# Reading a nanobody's interface with a cupin

Our target is a cupin from Flavobacteriaceae: MTLSEIEQASIHSELPIVKNIFNTDGSSLIAIGMKSGAVLDEHKAPCKAKLMVIKGEIDFNTATESRRLAVYDSYDIPLDVTHSVEAYEDALFLLMLES

Our starting binder is a nanobody, numbered sequentially along its chain: QVQLVETGGGLVQPGGSLRLSCTASGFTFSNYAMNWVRQAPGKGLEWLSSIGGGGRTITYADSVKGRFTISRDNAKNTLYLQMNSLQPDDTAVYFCARPSNVYMPGDSAYWGQGTQVTVSS

The site combines strands, carrying target Val39, Glu86 and Leu95, with loops at Leu15 and from Asp41 to Pro46. The binder's CDR1 loop reaches target Lys44, and CDR2 lies along Asp41. In CDR3, binder Tyr103 rests against target Val18, Ile30, Leu40, His43, Pro46 and Leu95.

Every structure and binding outcome here comes from computation, not experiment. Each trial makes substitutions in the best binder so far, which we call the parent sequence.

## Trial 1: G54K and M104N

Consider G54K with M104N. Binder Gly54 hydrogen-bonds through its backbone to target Asp41, while Met104 has no steady partner. Predicted affinity falls far below that of the parent sequence. No reliable pose emerges, and we cannot apportion the blame.

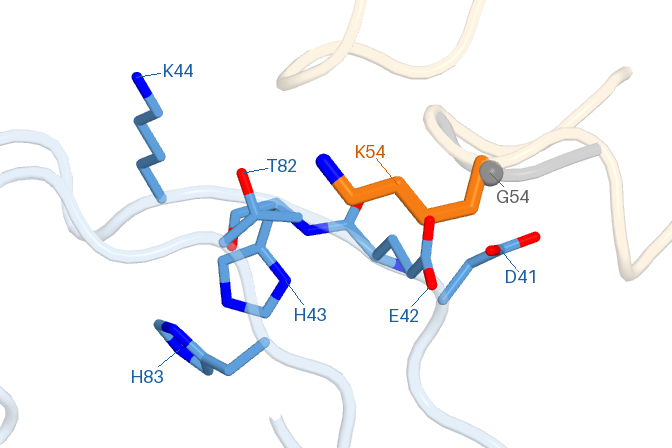
G54K on the earlier pose near target Asp41 to Lys44, with the old side chain gray, the new orange and target residues blue. The close-ups each come from a single predicted structure, whose polar contacts are dashed; the description keeps to bonds found in a majority of the models.

## Trial 2: R56S

R56S shortens binder Arg56, which lies against target Val39 and Asp41, bonds to Asp41 through its backbone and forms a salt bridge with Glu86. This binder is predicted to underperform the parent sequence badly. Its placement is uncertain, but serine presumably lacks the reach and charge to engage Glu86.

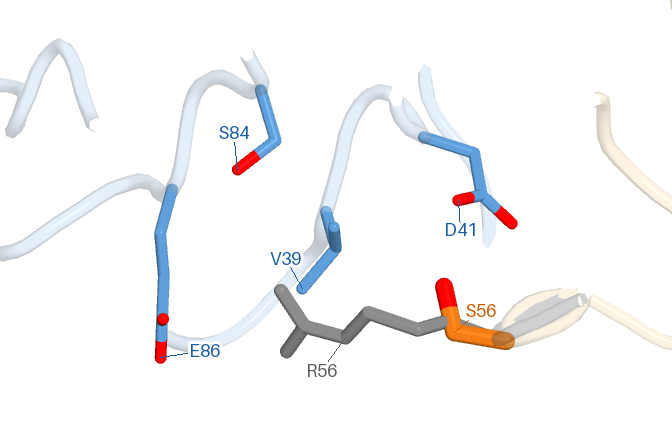
R56S on the earlier pose, with target Val39, Asp41, Ser84 and Glu86.

## Trial 3: N31Q, G54S and T57R

Binder Asn31 hydrogen-bonds to the backbone of target Lys44. Gly54 and Thr57 both bond to target Asp41, and Thr57 also touches Leu15 and Val39. With N31Q, G54S and T57R, we expect much weaker binding. The complex is unresolved, leaving the three effects entangled.

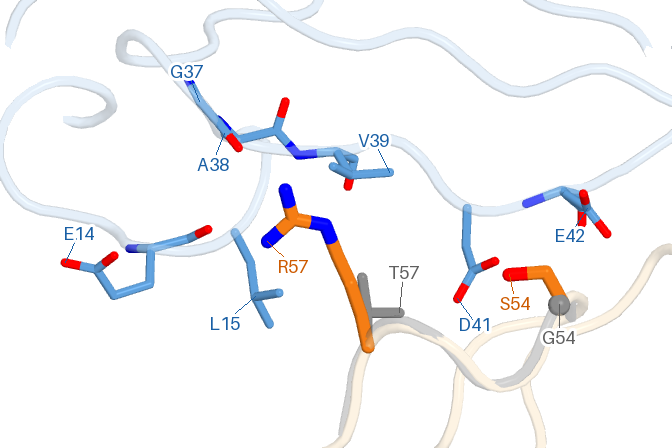
T57R and G54S on the earlier pose, near target Leu15, Val39 and Asp41.

## Trial 4: V102P, M104Y and A109D

Now take V102P, M104Y and A109D in CDR3. Of the original residues, only Val102 steadily touches the target, at Pro46. Computed affinity drops sharply, with no dependable pose. Proline may distort the loop, although either companion could contribute.

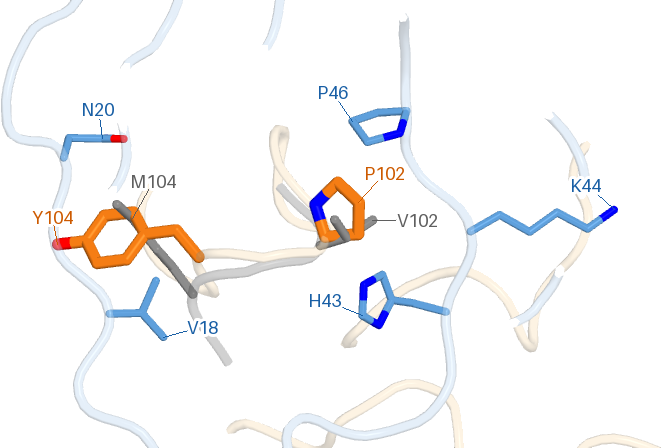
M104Y and V102P near target Val18, Asn20, His43 and Pro46.

## Trial 5: N31R, G55R and M104S

N31R replaces the partner of target Lys44, G55R a glycine grazing Asp41, and M104S a residue without steady contacts. The modelled binder falls far behind the parent sequence. Two bulky arginines may be hard to accommodate, but we have no trustworthy structure to check.

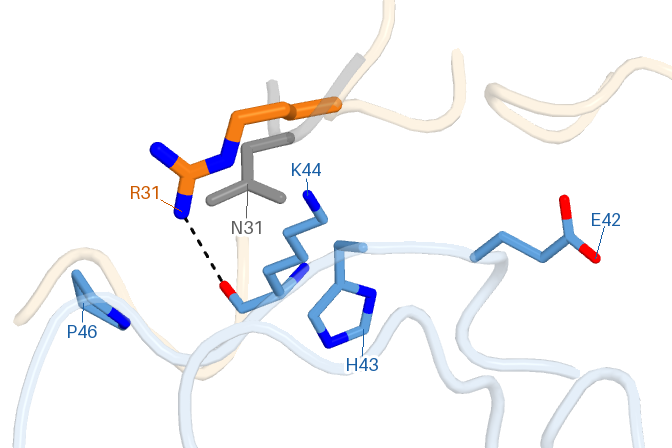
N31R beside target Glu42, His43, Lys44 and Pro46.

## Trial 6: N31W and R56W

N31W and R56W put tryptophans in place of the binder's links to target Lys44 and Glu86. We expect this binder to hold less tightly. Its pose is unclear, though tryptophan, like serine, cannot supply the salt bridge at position 56.

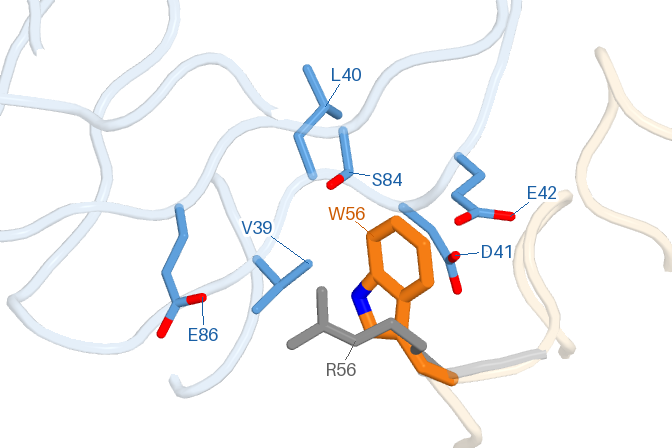
R56W on the earlier pose, near target Val39, Asp41 and Glu86.

## Trial 7: T57R

Consider T57R alone. Binder Thr57 sits against target Leu15 and Val39, bonding to Asp41 through both backbone and side chain. Predicted affinity is greatly lowered, and no convincing pose forms. Arginine could pair with aspartate, but is probably too long where a compact hydroxyl group fits.

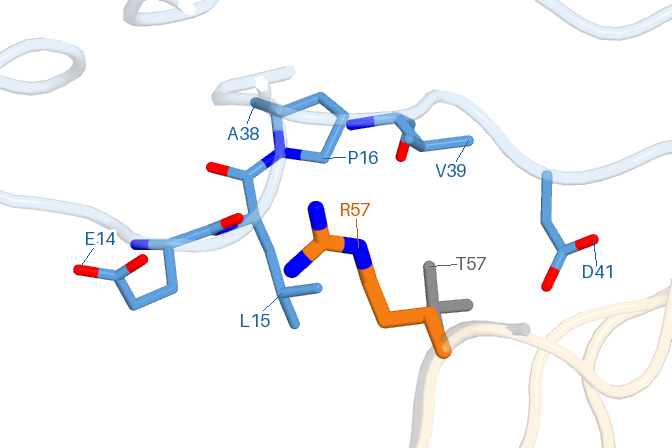
T57R on the earlier pose, near target Leu15, Val39 and Asp41.

## Trial 8: G54R

G54R adds a side chain where the binder's backbone bonds to target Asp41. The variant is predicted to trail the parent sequence by a wide margin, with no settled pose. Lysine, serine and arginine here all accompany losses, suggesting a need for glycine's smallness or flexibility, though only arginine is tested alone.

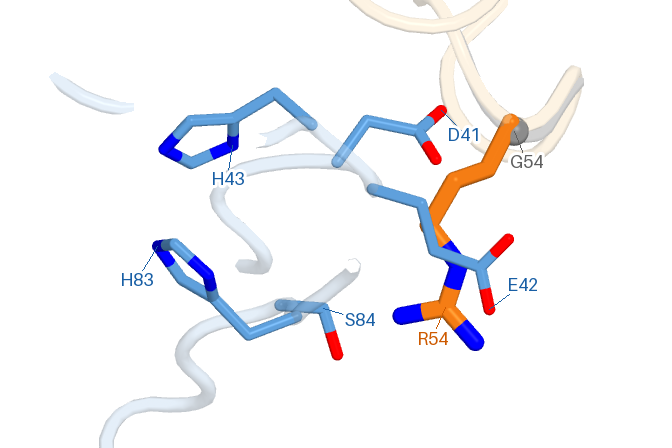
G54R on the earlier pose, near target Asp41, Glu42 and His43.

## Trial 9: G55S

Next door, binder Gly55 only brushes target Asp41. With G55S, the binder is expected to bind more tightly, and it becomes the parent sequence. Serine still only brushes Asp41, so that contact does not explain the gain. Perhaps it steadies the loop.

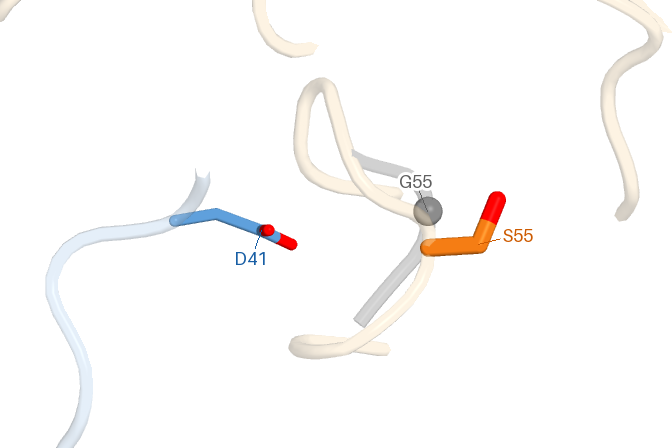
G55S beside target Asp41.

## Trial 10: N31D

Consider N31D, where binder Asn31 now leans on target Lys44 as well as bonding to its backbone. Predicted affinity is lowered. Asp31 trades that bond for a salt bridge with Lys44 and a hydrogen bond to target Thr82.

CDR2 shifts too. Binder Gly53 gains a backbone bond to target Glu42, and Arg56 gains salt bridges to Asp41 and Glu42. However, Arg56 loses a bond to target Ser84, and Thr57 leaves Leu15 and Val39. The losses apparently outweigh the new pairings.

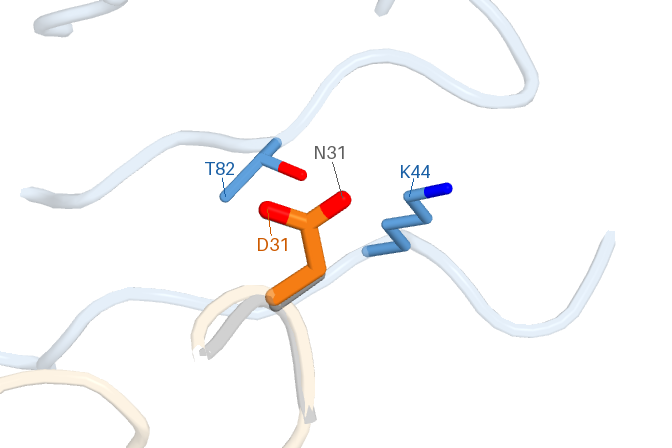
N31D near target Lys44 and Thr82, with the old binder laid onto the new pose.

## Trial 11: G53K

G53K replaces a binder glycine that skims target Asp41 and Glu42. This binder greatly underperforms the parent sequence in prediction and cannot be placed reliably. The acidic neighbours might attract lysine, but there is probably too little room.

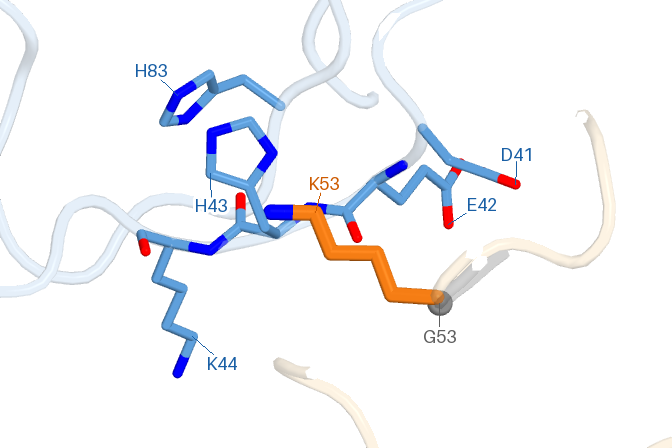
G53K on the earlier pose, near target Asp41 to Lys44.

## Trial 12: N31D and G106T

N31D again changes the partner of target Lys44, while G106T alters a CDR3 glycine with no lasting contact. We expect far looser binding. The loss exceeds that for N31D alone, implicating Thr106 in this setting, but no credible pose tells us why.

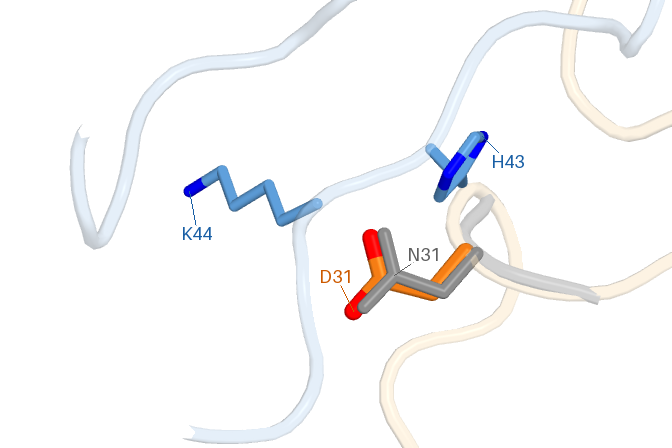
N31D on the earlier pose, beside target His43 and Lys44.

## Trial 13: V102W

Take V102W, which enlarges the binder valine resting on target Pro46. Computed affinity falls steeply. The pose is uncertain, but the likely lesson is that this hydrophobic contact has a size limit.

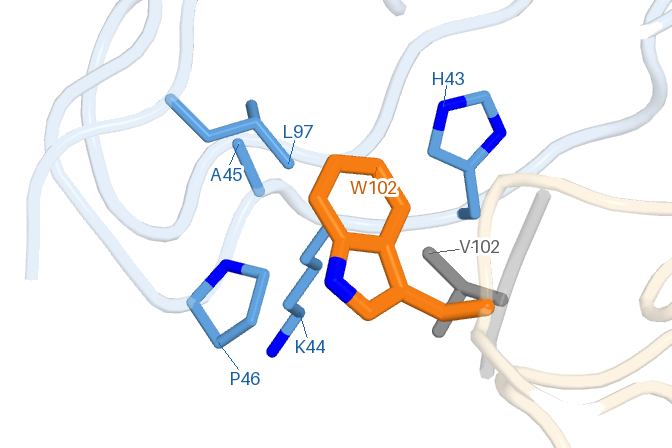
V102W near target His43 to Pro46 and Leu97.

## Trial 14: N31D and S108L

Here N31D, facing target Lys44, comes with S108L, at a CDR3 serine with no steady partner. The binder is predicted to outperform the parent sequence, and we carry both forward.

Asp31 now adds the Lys44 salt bridge while keeping the bond to its backbone. Binder Val102 gains target His43, and Met104 gains Lys19 and Asn20. Comparison with trial 10 points to Leu108, which has no steady target contact and may act by reshaping CDR3.

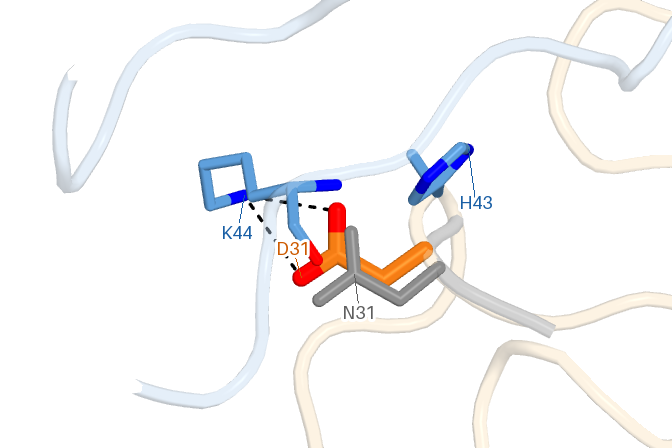
N31D beside target His43 and Lys44.

## Trial 15: M104G, P105L and G106T

Binder Met104 now lies against target Val18, Lys19 and Asn20, while Pro105 and Gly106 lack steady contacts. With M104G, P105L and G106T, we expect tighter binding, and all three enter the parent sequence.

Gly104 gives up methionine's contacts, Thr106 has no regular partner, and Leu105 reaches target Leu15. That hydrophobic pairing may help, but no variant isolates it. Notice that G106T accompanies a predicted loss in trial 12, so context seems to matter.

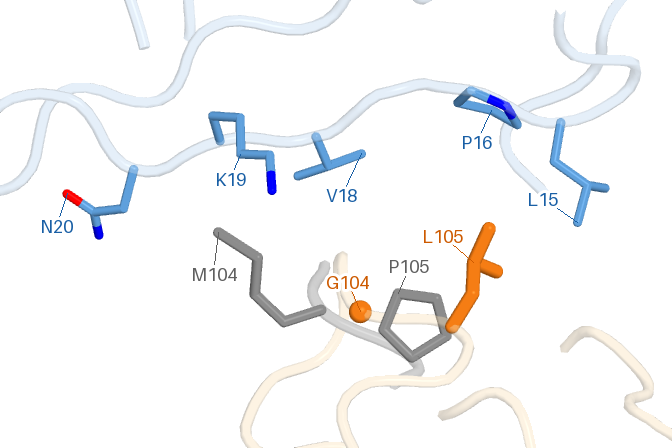
M104G and P105L near target Leu15, Val18, Lys19 and Asn20.

## Trial 16: G53H, T57I and V102W

Consider G53H, T57I and V102W. Binder Gly53 grazes target Asp41 and Glu42, Thr57 bonds to Asp41, and Val102 touches His43 and Pro46. Predicted affinity is much lower, without a clear pose. Isoleucine lacks threonine's hydroxyl and the other two add bulk, so each could contribute.

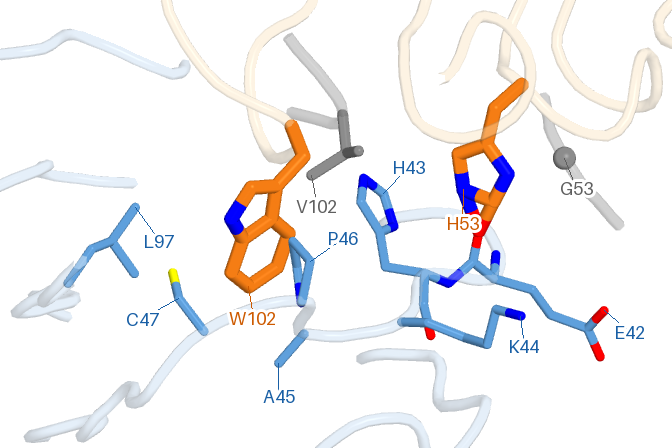
V102W and G53H near target Glu42, His43, Pro46 and Leu97.

## Trial 17: T57D

T57D puts a negative charge where binder Thr57 meets target Leu15, Val39 and Asp41. The modelled binder does far worse than the parent sequence. Asp57 keeps Leu15 and bonds to the Asp41 backbone, but loses Val39 and the original Asp41 contacts. Binder Arg56 also loses its bridge to target Glu86. Repulsion between the aspartates probably compounds the loss of threonine's fit.

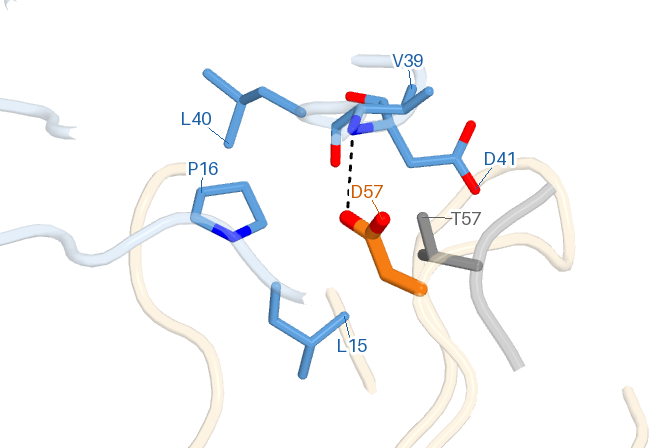
T57D near target Leu15, Val39 and Asp41.

## Trial 18: D31Q and V102Y

Binder Asp31 pairs with target Lys44, and Val102 rests on His43 and Pro46. With D31Q and V102Y, binding is expected to be much weaker. Lacking a reliable pose, we can only suspect the lost charge, the bulky ring or both.

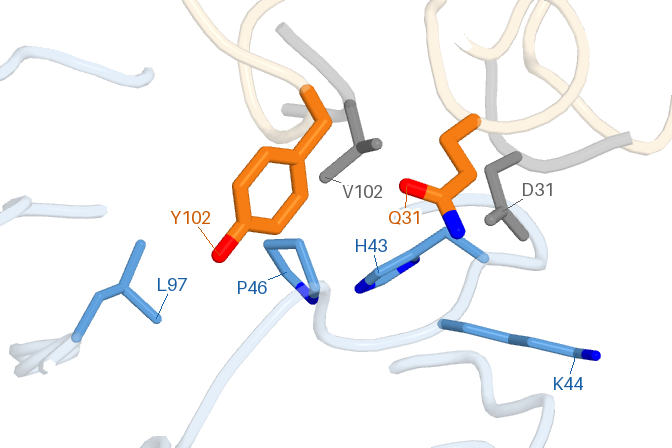
V102Y and D31Q near target His43, Lys44, Pro46 and Leu97.

## What this target wants

The best of this ranked series comes from trial 15: QVQLVETGGGLVQPGGSLRLSCTASGFTFSDYAMNWVRQAPGKGLEWLSSIGGGSRTITYADSVKGRFTISRDNAKNTLYLQMNSLQPDDTAVYFCARPSNVYGLTDLAYWGQGTQVTVSS

It carries N31D, G55S, M104G, P105L, G106T and S108L, and is predicted to bind far better than the start, with a confidently modelled interface.

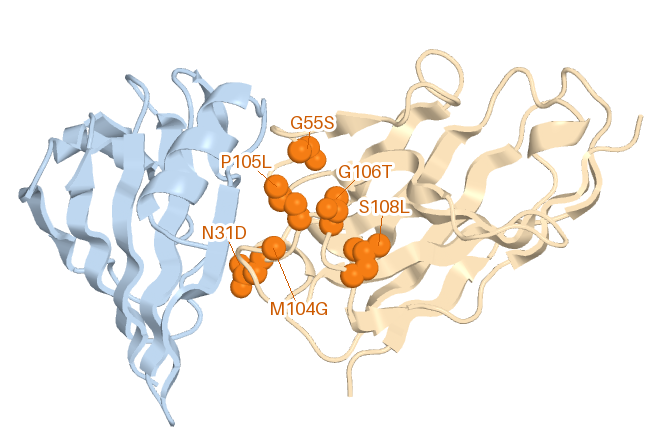
The final complex, with the target pale blue, the binder pale orange and side chains that differ from the start as orange spheres.

The predictions favor a CDR2 whose backbone, from positions 54 to 57, hydrogen-bonds to target Asp41. That means glycines at 53 and 54, serine at 55, arginine at 56 to reach target Glu86, and threonine at 57 for both packing and hydrogen bonding. Aspartate at binder position 31 suits target Lys44, given a compatible CDR3.

They also favor a compact valine at 102 against target His43 and Pro46, and a CDR3 that brings Leu105 to target Leu15, which binder Thr59 also touches. Binder Tyr103 covers target Ile30, His43, Pro46 and Leu95, although no trial tests it or Thr59.

They discourage long side chains at 53 and 54, removing the charge at 56, adding charge at 57, and aromatic rings at 102.